# Fitting a minibinder to a Bacillota response regulator

A phenylalanine projected from a helix of the target, a response regulator from Bacillota, and offered its ring to a 65-residue helical minibinder. Nonpolar side chains lay around it, with an asparagine, a serine and an arginine available as polar partners. All structures and binding outcomes described here came from computation, not from experiment.

Target sequence: MYRIAVLTNSRAQEAFWAEQILQFCAEHCLFPQMDCYHDQESFFEAARCDPLTNAVIALPGVDGLNAVEHLRALCPQTRVIWCSDLNFSLHAFRLRADYFLLEPVTEAALRQGFCIWLDQKNPAEQRRPDRNEHNKENDL

Starting binder: PGFSDEEVERIIEEVRENPEAYIEQFREHVEALLDMDPDERRRFMEFLRRIFPEQVDRAVEAINQ

Computed backbone of the complex, before any changes:
């Protein structure tokens, strides 16, 4: 069961992320529980009360960095997409985000991120069957 | 699957010698690789391949000419 939380600071960003996630999930026959938040206090209160499987942090600049740092301290296992107007790729790597998106976001980058974040097969990756192995050692 | 230490070194050299071929955001991260040990370099380059696939692919193609 996917429990997805989206943290943004605007209704426009919320609508964008919700539409894109739900469209991708419908295409892949996924039926997540999804909630959207506009402030960090309510987001982290929800994360404390009920564990998140997936999170999108789409806050600008240092606010985004602080939110991802806080999320990792609270929820080390949650799979994270971080979207920022600043190039925090190294921070995202060190904070174990599953994907990082630098604005402006392209459809191709977004779909690649969703594939990684939700463990879905990207058609462009069909030549690398690391997840379709004969040996079970790596996935359990 | 992943980059060898030599491939990472050659990618770094390619980007630094041909900065006009790569976006600034990618170049900044290539510079950050210089302060990492080889194992972290390989892992960060794999992360960069996921988030900047066109930039990494361009560099890979260039080093294999």
């Amino acid at each position: 069961m996917y429990r997805i939380a989206v943290l943004t600071n605007s209704r426009a960003q919320e609508a964008f992320w919700a539409e894109q996630i739900l469209q991708f999930c419908a295409e892949h026959c996924l039926f997540p529980q999804m909630d959207c938040y506009h402030d960090q206090e309510s987001f982290f209160e929800a994360a404390r009360c009920d564990p998140l499987t997936n999170a999108v942090i789409a806050l600008p600049g240092v606010d985004g960095l602080n939110a991802v740092e806080h999320l990792r301290a609270l929820c080390p296992q949650t799979r994270v997409i971080w979207c920022s107007d600043l190039n925090f790729s190294l921070h995202a790597f060190r904070l174990r985000a599953d994907y990082f998106l630098l604005e402006p976001v392209t459809e191709a980058a977004l779909r690649q991120g969703f594939c990684i974040w939700l463990d879905q097969k990207n058609p462009a990756e069909q030549r690398r069957p690391d997840r379709n192995e004969h040996n079970k050692e790596n996935d359990l | 699957p992943g980059f060898s230490d030599e491939e990472v070194e050659r990618i770094i050299e390619e980007v630094r010698e041909n900065p006009e071929a790569y976006i600034e955001q990618f170049r900044e991260h290539v510079e950050a690789l210089l302060d990492m040990d080889p194992d972290e370099r390989r892992r960060f380059m794999e992360f960069l391949r996921r988030i900047f696939p066109e930039q990494v692919d361009r560099a890979v193609e260039a080093i294999n000419q």

The binder's third helix lay across that ring, target Phe93, while its second helix reached target Asn87, Ser89 and Leu102. Throughout, residues numbered 87 or higher belong to the target and the rest to the binder. Each step made substitutions in the baseline, the best design up to that point.

## The surface around Phe93

Step 1 made A32Y+M36R+F44W+R50E. Binder Phe44 had rested against target Ser89, Leu90 and Phe93, Met36 against Leu90, and Arg50 against Ile116; Ala32 had no regular partner. Predicted affinity decreased sharply, and the variant could not be placed reliably. Tryptophan may have crowded the target helix, although its effect was not isolated.

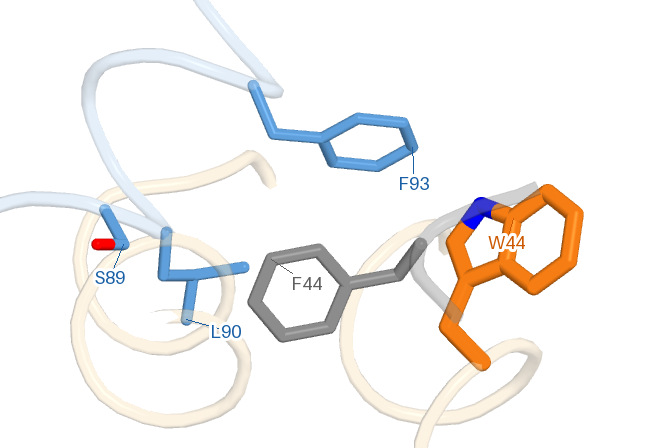
F44W overlaid on the earlier pose, with the old side chain gray, the new one orange, and target Ser89, Leu90 and Phe93 blue. Only one of the repeated predictions is pictured each time, with dashes for its possible hydrogen bonds; the description keeps to bonds found in a majority of the models.

Step 2, F47I+R50F, replaced the binder ring that met target Ala92 and Phe93 and the arginine beside Ile116. A large decrease in predicted affinity followed, with no dependable binding geometry. Branched isoleucine probably could not reproduce the broad face of a ring, but either substitution could have been responsible.

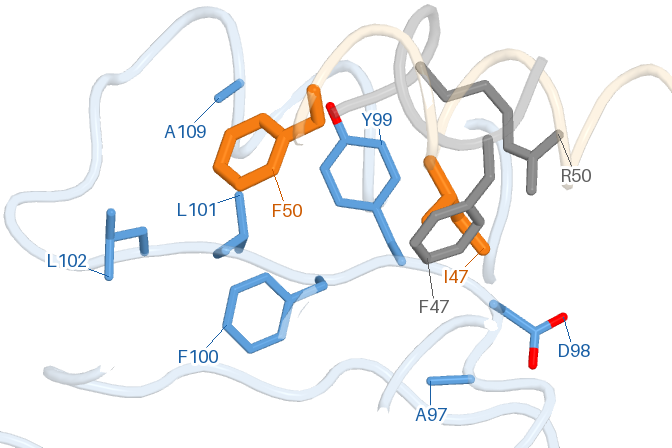
F47I+R50F with target residues Ala97 through Leu102 and Ala109.

## Contacts along the second and third helices

Step 3 introduced E28D+H29Y+E40R+R43I. Binder His29 had hydrogen-bonded to target Asn87 and Ser89, and Glu28 had grazed Asn87. Glu40 and Arg43 had flanked Phe93, with Glu40 also forming a salt bridge to Arg94. Predicted affinity decreased steeply, and the new contacts were uncertain. Lost hydrogen bonds and repulsion between Arg40 and target Arg94 were both plausible causes.

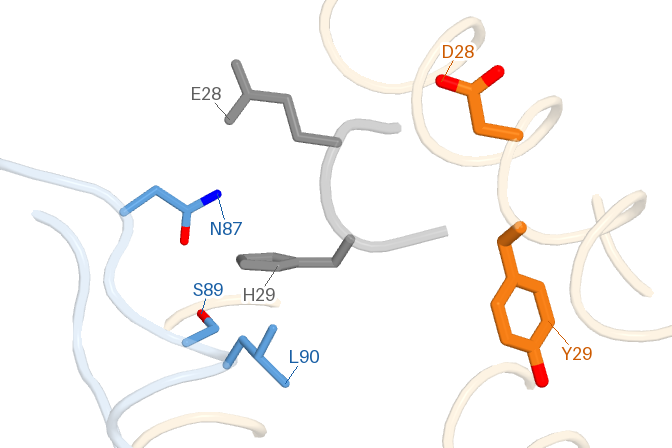
H29Y+E28D overlaid on the earlier pose beside target Asn87, Ser89 and Leu90.

Step 4 combined S4D+E40D+F47N+I51L. Binder Glu40 had engaged target Phe93 and Arg94, Phe47 had covered Ala92 and Phe93, and Ile51 had met Tyr99; Ser4 had no lasting contact. Predicted affinity decreased greatly, and no clear arrangement emerged. Small, polar asparagine was probably a poor replacement for a ring on a nonpolar surface.

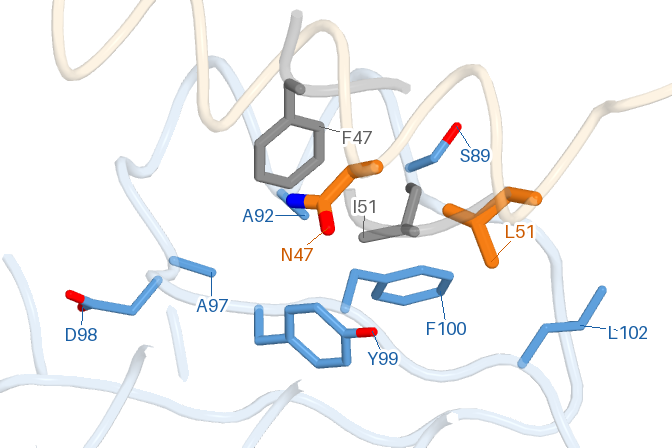
F47N+I51L among target residues including Ala92, Tyr99 and Phe100.

In step 5, H29A+R43I+F44W+L48T changed the histidine bonded to target Asn87 and Ser89, two neighbors of Phe93, and Leu48, which lacked a steady partner. The decrease in predicted affinity was large, and the binder's position was unresolved. Alanine could offer no side-chain hydrogen bonds, and the bulk of tryptophan was again a suspect.

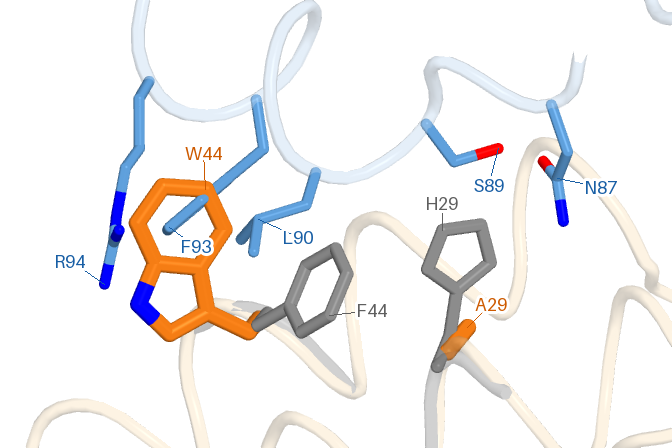
F44W+H29A overlaid on the earlier pose near target Asn87, Ser89, Leu90 and Phe93.

## The Asn87 edge and the binder's periphery

Step 6 tested E28S+M36Q. Binder Glu28 had brushed target Asn87, and the loop residue Met36 had leaned on Leu90. Predicted affinity decreased, though less severely than in the preceding steps. Without a trustworthy model of the complex, the contacts could not explain why.

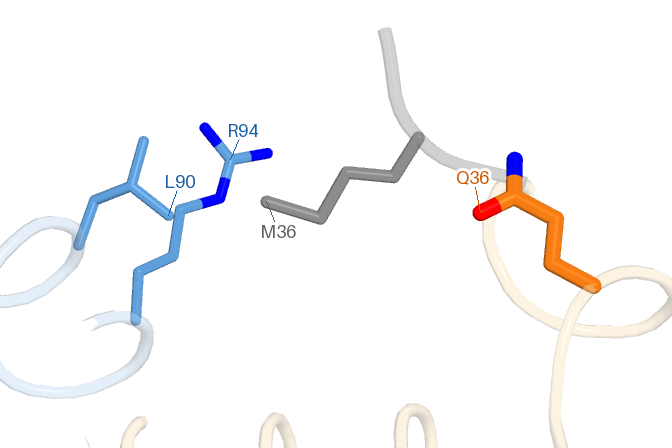
M36Q overlaid on the earlier pose beside target Leu90 and Arg94.

Step 7, H29M+F47Q, exchanged the histidine at target Asn87 and Ser89 and the phenylalanine at Ala92 and Phe93. Predicted affinity decreased markedly, leaving the starting design as the baseline. No reliable placement was found, perhaps because a nonpolar side chain now faced polar partners and a polar one faced a hydrophobic patch.

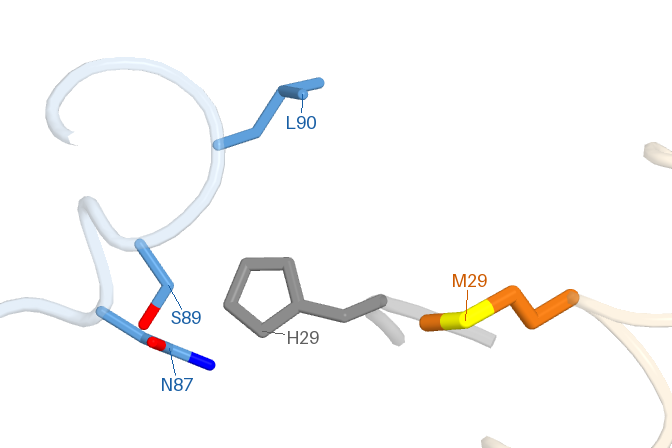
H29M overlaid on the earlier pose with target Asn87, Ser89 and Leu90.

Step 8 made I23P+H29N+E61A+I63V. Of the old residues, only His29 had consistently touched the target, bonding to Asn87 and Ser89 and resting on the latter. Predicted affinity increased greatly, and all four substitutions entered the baseline.

Binder Asn29 kept the hydrogen bonds to both partners. Gln25 gained one to target Ser89, Phe47 and Arg50 reached Tyr99, and Met36 loosened from Leu90. The compact amide may have let the helices settle more favorably while preserving polar pairing. Proline might also have stiffened the loop before the second helix, so the credit belonged to the group.

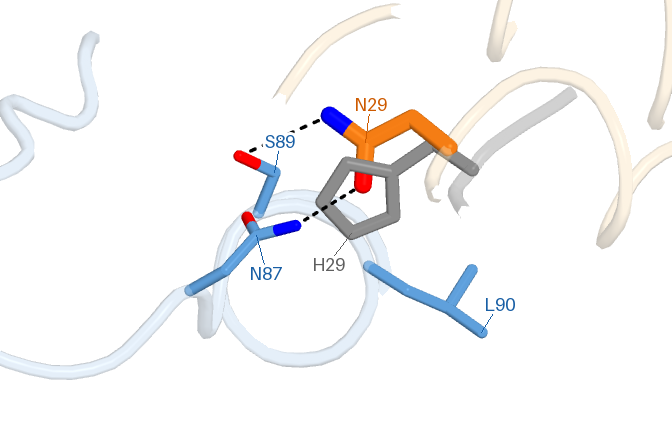
H29N beside target Asn87, Ser89 and Leu90.

Step 9, P1Q+E13R, altered the binder's amino terminus and first helix, where neither residue had a stable target contact. Predicted affinity increased, and both substitutions were carried forward. The new side chains also stayed off the interface, so direct contacts did not account for the gain.

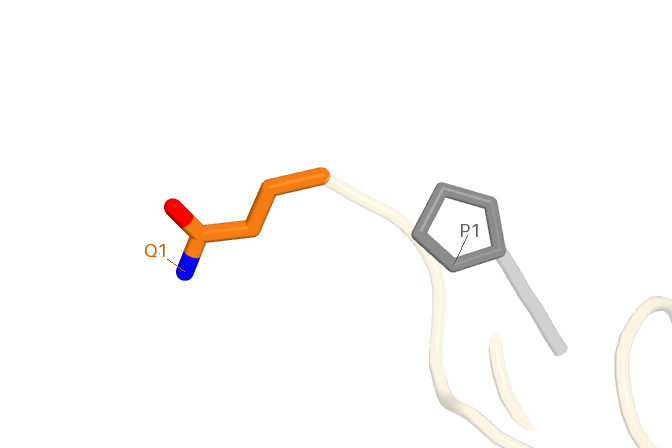
P1Q with the old binder overlaid on the new pose and no target residue near enough to draw.

## From Ser89 to the Tyr99 strand

Step 10 introduced S4D+Q25E+N29M+I51L. In the baseline, binder Gln25 had made a backbone hydrogen bond with target Asn87 and lain against Asn87 and Leu102. Asn29 had bonded to Asn87 and Ser89, Ile51 had nestled among Ser89, Tyr99 and Phe100, and Ser4 had no partner. Predicted affinity decreased sharply.

Glu25 retained the backbone bond and the Leu102 contact, Leu51 kept the same neighbors, and Asp4 stayed uninvolved. Met29 touched Asn87 and Ser89 without hydrogen-bonding to them. Covering polar groups without replacing their bonds to water was a likely cost.

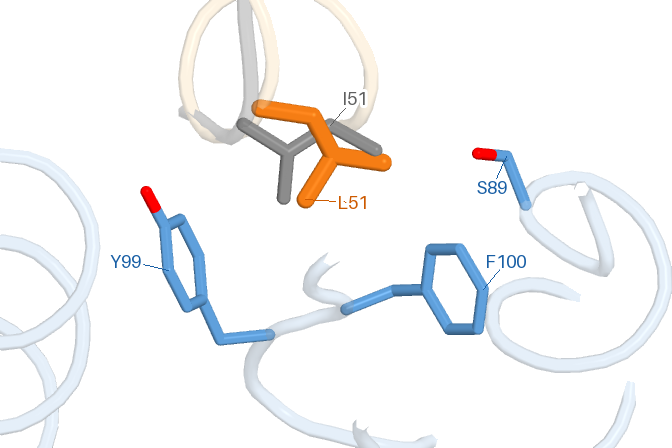
I51L with target Ser89, Tyr99 and Phe100, the old binder overlaid on the new pose.

Step 11 tested Q25N+M36Q+F47V+I51A. Binder Gln25 had met target Asn87 and Leu102, and Met36 had skimmed Leu90 and Arg94. Phe47 and Ile51 together had covered Ser89, Ala92, Phe93, Tyr99 and Phe100. Predicted affinity showed a large decrease, and the complex was poorly defined. Shortening three interface side chains probably left gaps.

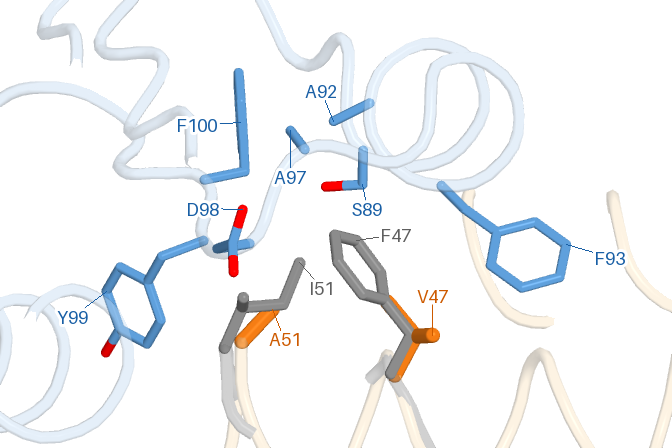
F47V+I51A overlaid on the earlier pose near target Ala92, Phe93, Tyr99 and Phe100.

Step 12 made M36E+E40Q+R43E+I51E. Binder Met36 had lain at the fringe of target Leu90 and Arg94, Glu40 and Arg43 had bordered Phe93, and Glu40 had paired with Arg94. Ile51 had contacted Ser89, Tyr99 and Phe100. Predicted affinity decreased substantially.

Glu36 took over the salt bridge, and Gln40 and Glu43 remained against Phe93. Glu51 bonded to Ser89 and touched Phe100 but lost Tyr99, while Gln25 lost its backbone bond to Asn87. The new polar contacts may not have repaid the cost of placing a charge beside the aromatic strand.

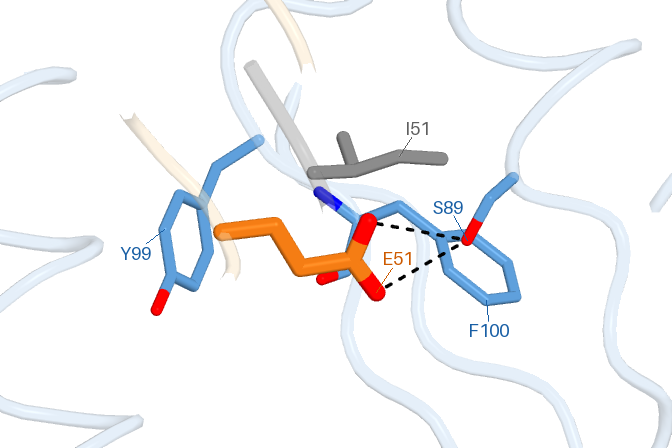
I51E beside target Ser89, Tyr99 and Phe100.

In step 13, Q25L+F44S+F47D+I51F replaced the glutamine at target Asn87 and Leu102, both rings around Phe93, and the isoleucine at Tyr99 and Phe100. Predicted affinity decreased steeply, with no credible docking arrangement. Serine and aspartate presumably removed much of the binder's hydrophobic face, and a ring at position 51 did not compensate.

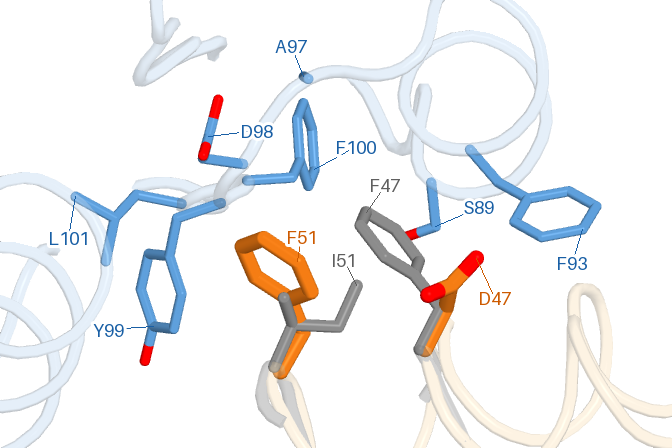
F47D+I51F overlaid on the earlier pose near target Phe93, Asp98, Tyr99 and Phe100.

Step 14 combined Q25M+N29Q+M36I+F47L. Binder Gln25 and Asn29 had bonded to target Asn87, Met36 had lightly met Leu90 and Arg94, and Phe47 had covered Ala92 and Phe93. A large decrease in predicted affinity resulted, and the new contacts could not be assigned. The longer amide at 29 or the nonaromatic leucine at 47 may have had suitable polarity but an unsuitable shape.

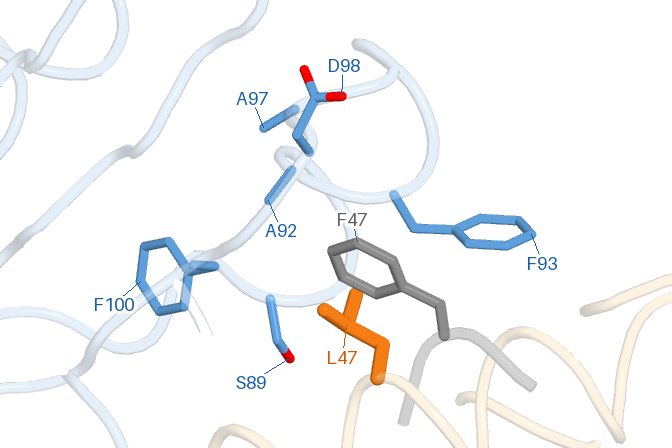
F47L among target residues including Ala92, Phe93 and Phe100.

## The rim of the interface

Step 15, E40Q+R50D, changed the glutamate at target Phe93 and Arg94 and the arginine against Ile116. Predicted affinity was essentially unchanged, and the baseline was retained. The binder shifted: Gln40 lost the salt bridge and only grazed Phe93, while Asp50 kept the Ile116 contact and made a backbone hydrogen bond with Tyr99. Either the bridge contributed little or the new arrangement offset its loss.

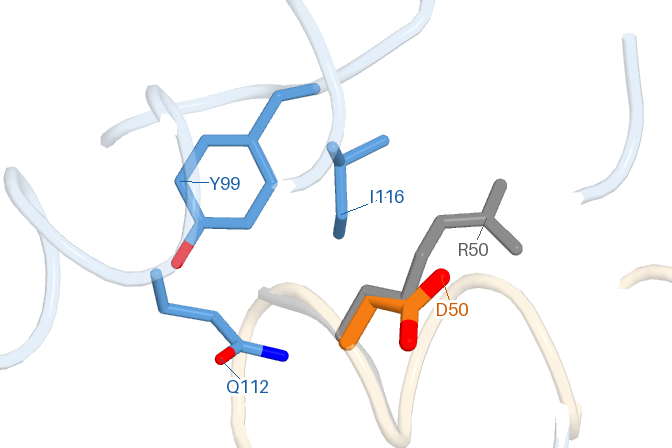
R50D with target Tyr99, Gln112 and Ile116, the old binder overlaid on the new pose.

Step 16 introduced E14D+L33M+E46V+F52L. Binder Phe52 had made glancing contact with target Ser89, and the other three had no persistent partners. Predicted affinity increased, and the variant became the baseline. None of the new residues touched the target steadily, so their contacts left the gain unexplained; an adjustment within the binder was one possibility.

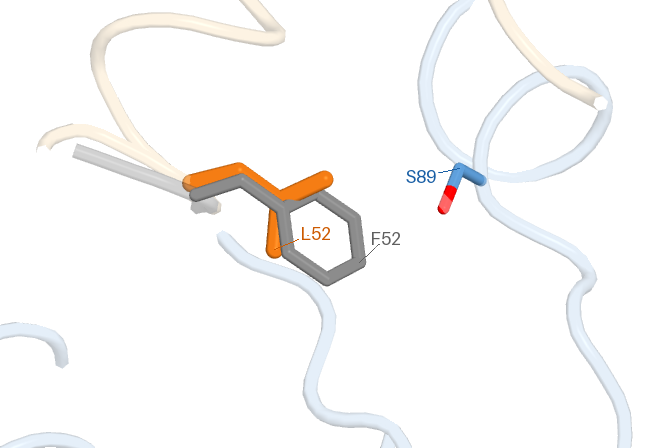
F52L near target Ser89.

## The interface as a whole

The design from step 16 was the best overall, with a large increase in predicted affinity over the start and a confidently modelled interface. It carried P1Q+E13R+E14D+I23P+H29N+L33M+E46V+F52L+E61A+I63V.

Final binder: QGFSDEEVERIIRDVRENPEAYPEQFRENVEAMLDMDPDERRRFMVFLRRILPEQVDRAVAAVNQ

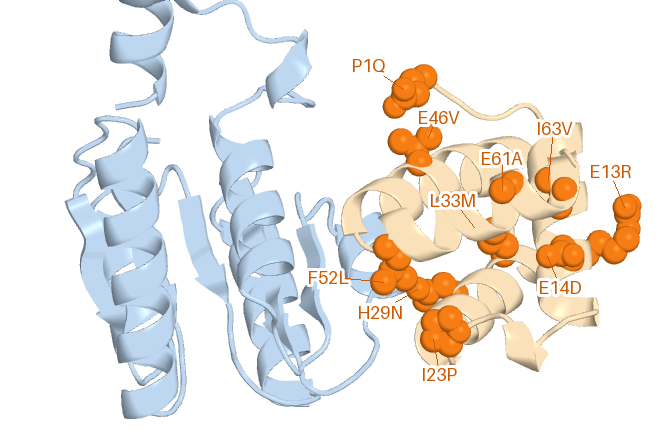
The final complex, with the target pale blue, the binder pale orange, and side chains that differ from the start as orange spheres.

The predictions favored a hydrophobic center on the binder's third helix: Phe44 against target Ser89, Leu90 and Phe93, Phe47 against Ala92 and Phe93, and branched Ile51 against Tyr99 and Phe100. On the second helix they favored neutral amides, with Gln25 and Asn29 hydrogen-bonding to target Asn87 and Ser89, supported by a bond from Glu28 to Asn87.

At the rim, binder Glu40 and Arg43 flanked target Phe93, Glu40 paired with Arg94, and Arg50 met Ile116 and the backbone of Asp98. Positions 40 and 50 tolerated a joint change of charge.

The predictions disfavored variants that replaced either central ring, altered the shape or polarity of Ile51, or exchanged the amides for nonpolar, charged or differently sized side chains. Because substitutions always came in groups, these preferences remained inferences. The favored course was to preserve the hydrophobic center, place asparagine at 29, and seek further gains outside the contact surface.